Scientist: The target is a DUF2096 domain-containing protein from Methanobrevibacter.

Target sequence: MSSLPIEQLWLVLLDLLTDLKKQNVEIPTEINKNMGFTKTQINFYKKDTSHPDMINEVAKASVTLSEIQNQLIDLANDKVSERYTEKWMDKIKRVNKGEKLYDVPDIHSKFNLNPPPGFSTSRITFKKPMGEERIQFIAETHGLIIEFEDDFTLTLYGDKDDVKDGIKEMGAFFLE

Starting minibinder: RKVVLKFRLRNVTRAQLRFLANRLADMFGESDDPEDREIIREAYLEVVEALRNGATDFELEVTL

Modelled complex:
Amino acid sequence: MSSLPIEQLWLVLLDLLTDLKKQNVEIPTEINKNMGFTKTQINFYKKDTSHPDMINEVAKASVTLSEIQNQLIDLANDKVSERYTEKWMDKIKRVNKGEKLYDVPDIHSKFNLNPPPGFSTSRITFKKPMGEERIQFIAETHGLIIEFEDDFTLTLYGDKDDVKDGIKEMGAFFLE
Amino acid sequence: RKVVLKFRLRNVTRAQLRFLANRLADMFGESDDPEDREIIREAYLEVVEALRNGATDFELEVTL
Repeated sequence: MSSLPIEQLWLVLLDLLTDLKKQNVEIPTEINKNMGFTKTQINFYKKDTSHPDMINEVAKASVTLSEIQNQLIDLANDKVSERYTEKWMDKIKRVNKGEKLYDVPDIHSKFNLNPPPGFSTSRITFKKPMGEERIQFIAETHGLIIEFEDDFTLTLYGDKDDVKDGIKEMGAFFLE
Repeated sequence: RKVVLKFRLRNVTRAQLRFLANRLADMFGESDDPEDREIIREAYLEVVEALRNGATDFELEVTL
């Protein structure tokens, strides 16, 4: 699926947010957090568009995006100008009518190759089976998500330094 | 069933929960098994509810 109207709205608001930062407008941290949250809701919804729980979640995402839109438009009016804001309102109206103003990256090409911003991934293959309980303890210590592929192979996800430290600790247990 | 994904943290961050939710989305897209997809969906809904409520402690185990 190439793109949804809600995804186009998300992209317009991201573009506006980015441009406001270029105008040296301070953006409340909560707006950044809610942009990330709604992206997550939209991402899953795209994979499961007919399930009632996903329809409910994307409806919640729409409400949150509407709030973000109001906040960003208020900032644009207050800190830049009415004329600047009218330009962005035009873009918002166009995507709400179904116009596709933005290209959405191919999901397949992205999910295998690029870690999320601020996160690193490492796949580890051990010579001996690692105890699941000990691996989980190390992961919890470093704030890592673990995905087990088999008894010898796992993938770690987390901040770059945390992943590095987790690998180092896991290596210490299996080099003996 | 094997444990596929396990996550237990105190002082969990929104970034960690958002990453977990996104990883669950990828797992869902990779799965063809309806039973597995239901398990993954339920786990995802737990994570987004934790995000919505600003949870500071969170535990998840997905077994497929």

Colleague: All structures and changes in binding here are predictions, not measurements.

Scientist: The first trial is N22S, in the binder's first helix. What does the asparagine touch, and how does serine compare?

Colleague: N22 rests against the target's T40 and hydrogen bonds to it. The variant ranks lower than the starting design, which remains our template. It has no reliable bound pose, so I can only infer that serine is too short to replace that contact.

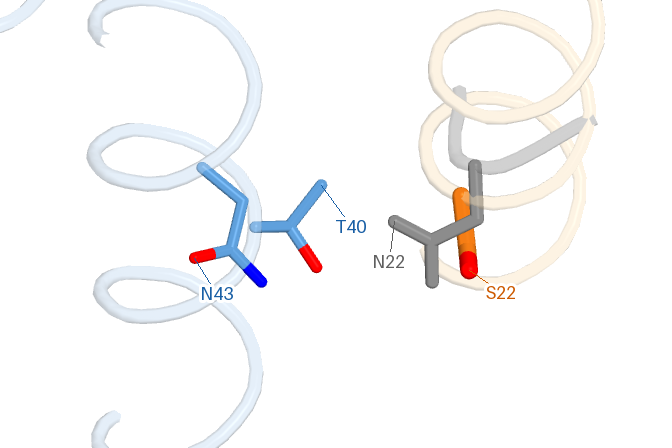
N22S beside target T40 and N43, with the old side chain gray, the new one orange and target residues blue. In every panel, a dashed line is a polar contact in that particular model; the text goes by what most predictions agree on, which may be fewer bonds.

Scientist: What about Y44F, in the second helix?

Colleague: The binder's Y44 lies against target F44 and M54 and hydrogen bonds to the backbone of T40. With phenylalanine, the design comes out far ahead in the prediction and becomes the template. The ring touches all three target residues without that bond. Probably the hydroxyl costs more to bury in this largely nonpolar spot than its hydrogen bond repays.

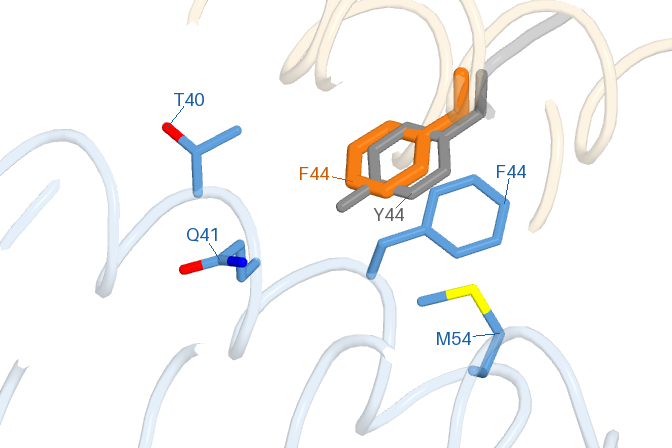
Y44F among target T40, Q41, F44 and M54.

Scientist: Further along that helix, what does R52M do?

Colleague: R52 leans on target F37 and K60, despite sharing the lysine's charge, and forms a salt bridge with E57. The mutant is expected to be a much weaker binder than the template. It cannot be placed with confidence, but a likely cause is that methionine offers only nonpolar contact and leaves E57 without its partner.

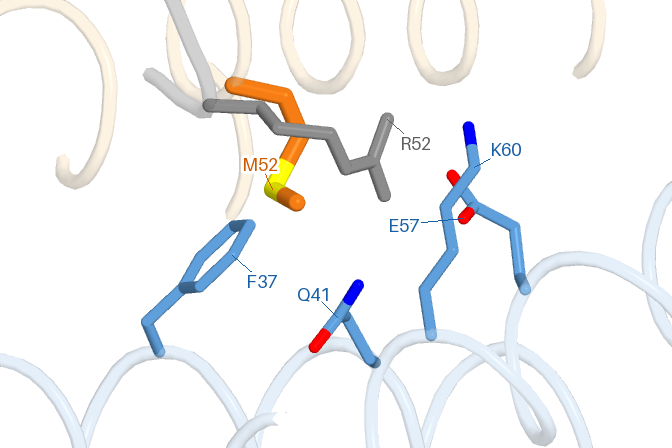
R52M with target F37, Q41, E57 and K60.

Scientist: And E59D, in the binder's second strand?

Colleague: E59 makes no lasting contact with the target. The variant ranks about level, so the template stays. Aspartate makes none either, which may explain the tolerance. Elsewhere, binder F19 gains contact with target P115, and binder R8 loses its salt bridge to E140.

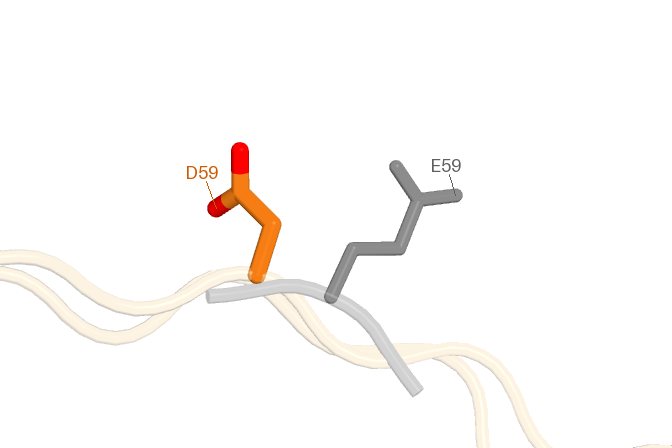
E59D, with no target residue close enough to be drawn.

Scientist: How does V3A fare in the first strand?

Colleague: V3 only grazes target E132 and F148 in the template. The prediction is essentially unchanged, and valine stays. Alanine still brushes F148, which binder K6 now touches too. The valine's extra bulk seems to contribute little.

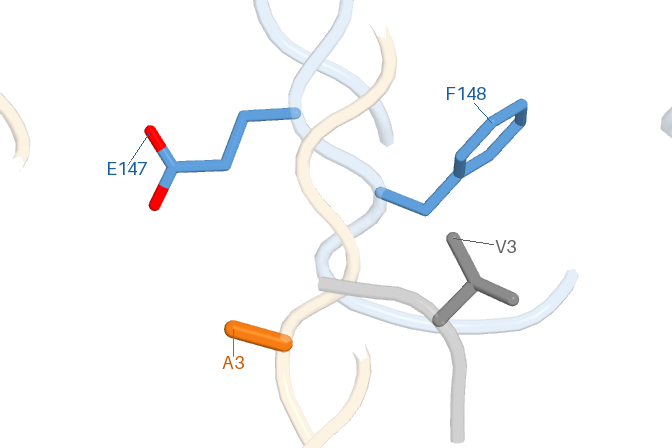
V3A near target E147 and F148, with the old binder laid onto the new pose.

Scientist: What happens with L45Q, in the second helix?

Colleague: L45 sits against target D53 and E57. Glutamine ranks far lower than the template, with no dependable pose to inspect. Although those neighbours are acidic, leucine may be covering the carbon portions of their side chains, a job that a polar amide does poorly.

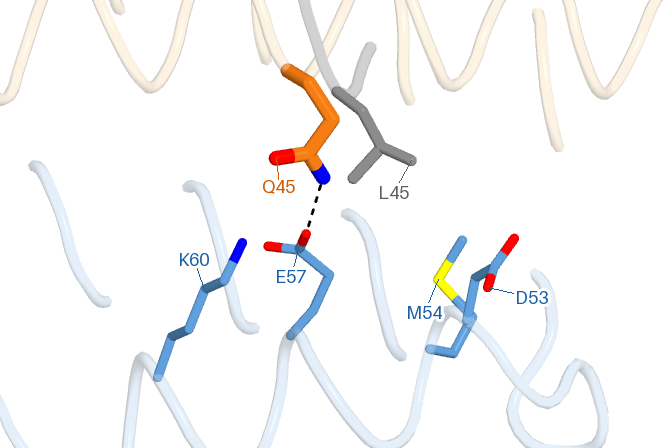
L45Q beside target D53, M54, E57 and K60.

Scientist: And L51F, in the same helix?

Colleague: L51 touches the target's F37. This mutation comes out behind in the prediction and is dropped. The new ring still meets F37, but contacts shift in the binder's first helix: R14 leaves target K33 for a salt bridge with E30, A25 loses target K47, and F19 gains target P115. The larger ring may nudge the binder into a poorer fit.

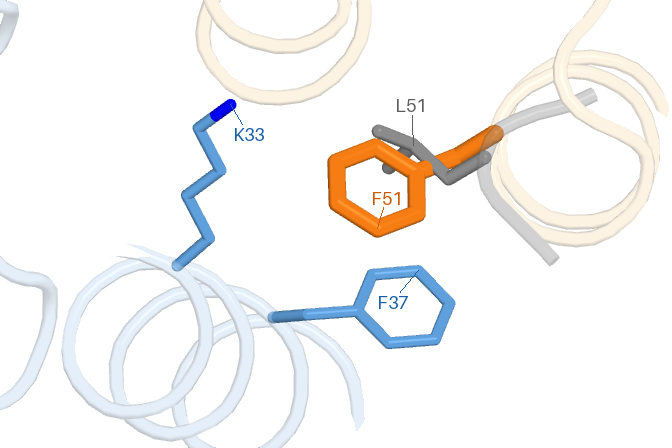
L51F with target K33 and F37.

Scientist: What does R14Q change in the first helix?

Colleague: R14 lies against target K33, putting two positive charges close together. The variant ranks about the same and is not kept. Glutamine has no steady target contact. Binder N22 gains a hydrogen bond to target N43, while binder R18 loses its bonds to T40 and the G36 backbone. Relief from repulsion may offset the lost contacts.

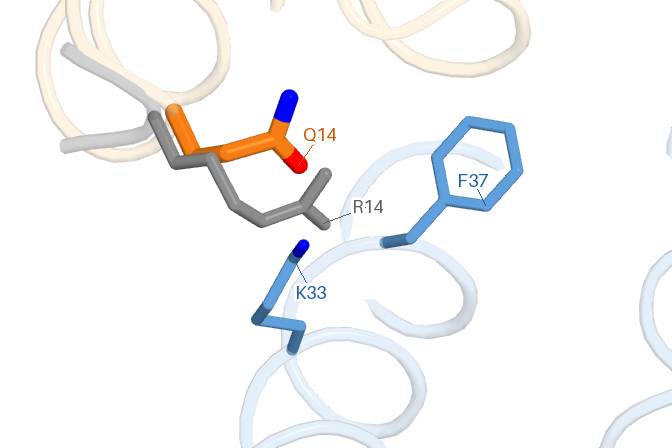
R14Q near target K33 and F37.

Scientist: Back at binder position 52, how does R52H do?

Colleague: The arginine spans target F37 and K60 and pairs with E57. Histidine falls far behind the template in the prediction, and its pose is uncertain. It is shorter and mostly uncharged, so together with methionine it suggests that this position needs both reach and positive charge.

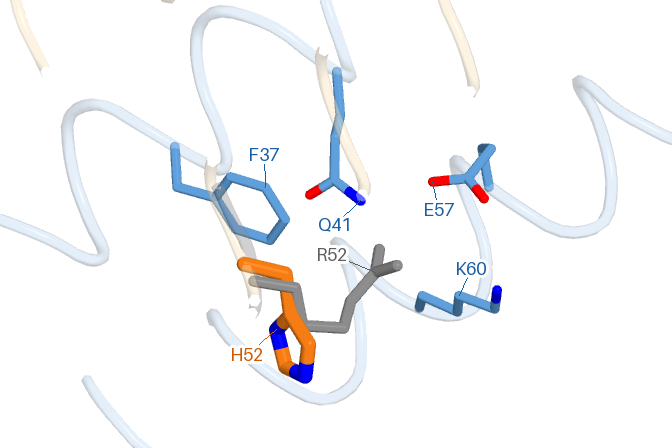
R52H with target F37, Q41, E57 and K60.

Scientist: What about R14S?

Colleague: This again replaces the arginine beside target K33. The ranking hardly moves, and the template stands. Serine just skims K33, and binder R18 loses the same hydrogen bonds as with R14Q. Neither those bonds nor the arginine at position 14 appears essential.

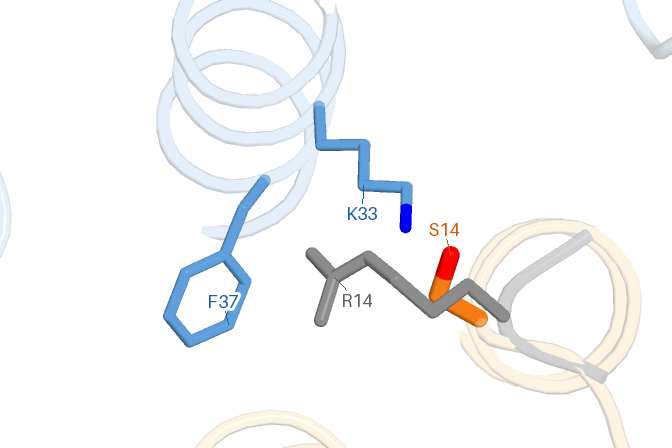
R14S near target K33 and F37.

Scientist: And K2R, early in the first strand?

Colleague: In the template, K2 has no persistent target partner. The mutant is expected to bind about equally well, so lysine stays. Arginine reaches target D150 and forms a salt bridge with D151, and binder F19 picks up P115. The new charge pair may be too exposed to water to add much.

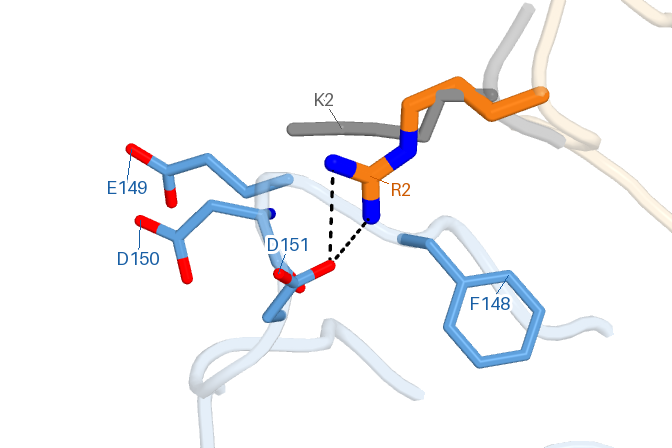
K2R alongside target F148, E149, D150 and D151.

Scientist: Next door, how does V3N compare?

Colleague: Valine has only its light contacts with target E132 and F148. Asparagine comes out even in the prediction and is not adopted. It brushes F148 and E149. As with alanine, this suggests that the side chain here matters little.

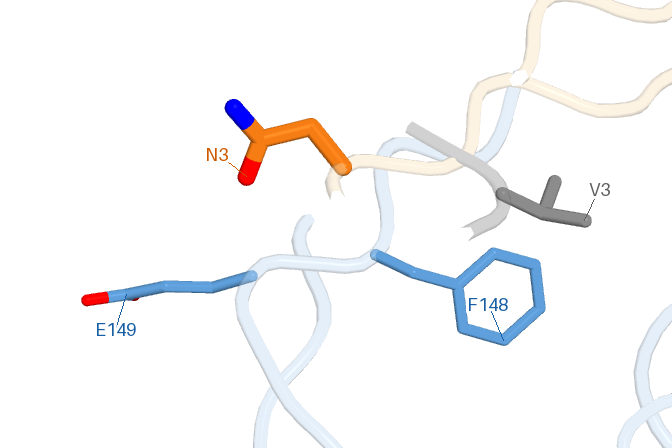
V3N near target F148 and E149, with the old binder laid onto the new pose.

Scientist: What does N22R do in the first helix?

Colleague: In the current template, N22 lightly touches target T40, N43 and N112. Arginine ranks far lower. No trustworthy pose emerges, though crowding is a plausible cause. Since serine also lost ground, the site may suit a neutral polar group of about asparagine's size.

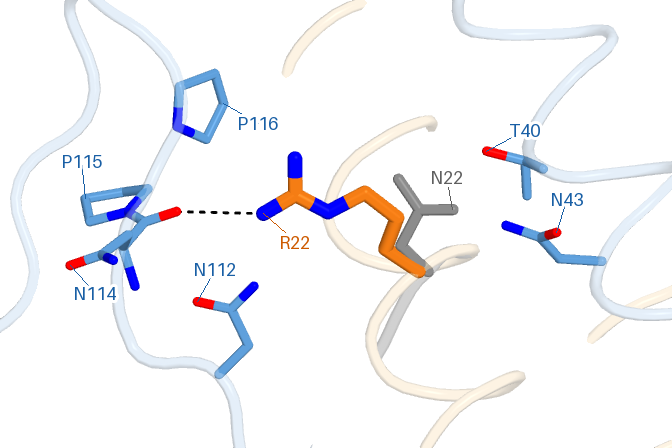
N22R among target T40, N43, N112, N114, P115 and P116.

Scientist: And Q16N, in the same helix?

Colleague: Q16 makes glancing contact with target F119, G143 and I145. The variant ranks alongside the template, which is retained. Asparagine settles against F119, so the shorter amide seems to trade one modest set of contacts for another.

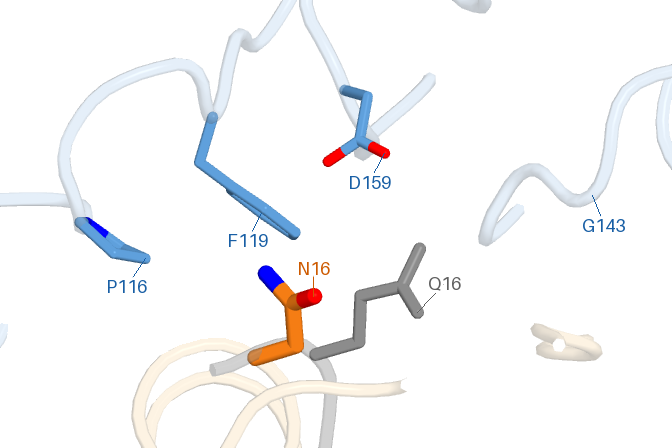
Q16N with target P116, F119, G143 and D159.

Scientist: One helical turn on, what about F19E?

Colleague: The binder's F19 nestles against target F119, I145 and Y157. The glutamate version is expected to be a far weaker binder and is set aside. Its placement is unresolved, but swapping a ring for a charge on this hydrophobic patch probably sacrifices packing and adds a cost for shedding water.

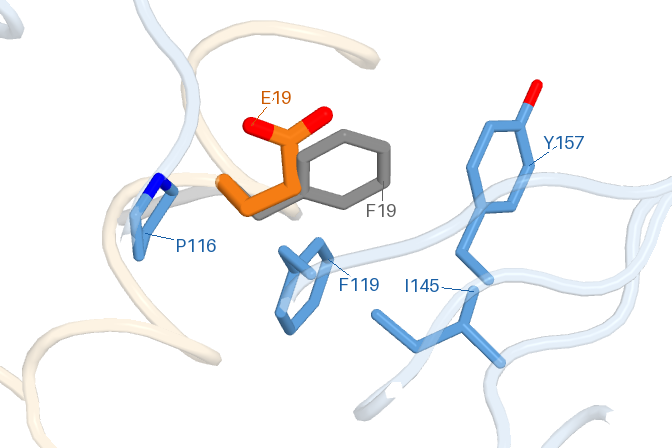
F19E near target P116, F119, I145 and Y157, with the variant laid onto the earlier design's pose.

Scientist: How does the neighbouring mutation R18E fare?

Colleague: R18 rests on target G36 and hydrogen bonds to its backbone and to T40. The variant ranks higher and becomes the template. Glutamate keeps the G36 contact without either bond, and binder V3 now sits against target F148. These contacts do not clearly explain the gain. A negative charge may suit the surroundings of target K33 and binder R14, although no salt bridge from E18 to the target appears.

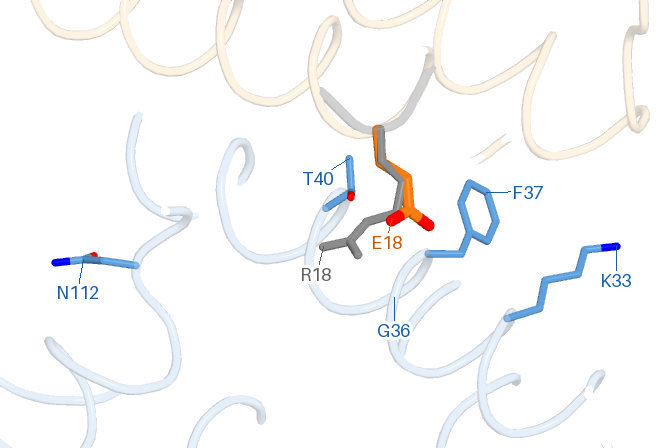
R18E with target K33, G36, F37, T40 and N112.

Scientist: Which design is best overall?

Colleague: The one carrying Y44F+R18E, which ranks far higher than the start and has a confidently predicted interface.

Final sequence: RKVVLKFRLRNVTRAQLEFLANRLADMFGESDDPEDREIIREAFLEVVEALRNGATDFELEVTL

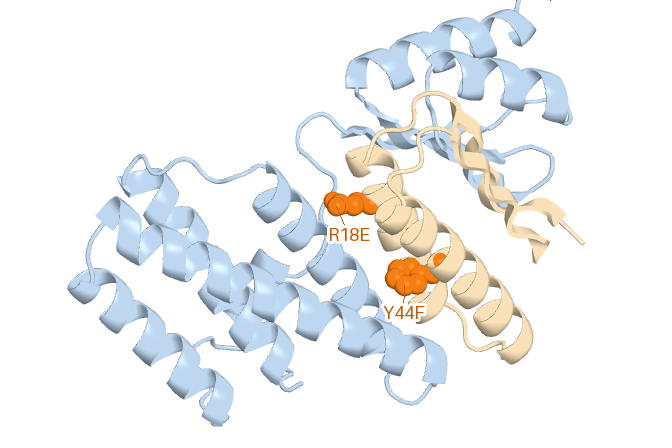
The final complex, with the target pale blue, the binder pale orange and the side chains of Y44F+R18E as orange spheres.

Scientist: So what does this target want from a binder?

Colleague: The predictions favor nonpolar side chains at the main contacts: binder F19 on target F119, I145 and Y157; phenylalanine rather than tyrosine at binder position 44, against target T40, F44 and M54; binder L45 across target D53, M54 and E57; and binder L51 on target F37. They also favor arginine at 52 to pair with target E57, asparagine at 22, and glutamate over arginine at 18.

In the final model, binder V4 and K6 form backbone hydrogen bonds with target F148 and I146, though no trial tests that strand pairing. Binder positions 2, 3, 14, 16 and 59 tolerate the mutations tried. The predictions argue against an acid at 19, a polar amide at 45, a bulky ring at 51, a much smaller or larger residue at 22, and giving up the long, positively charged side chain at 52.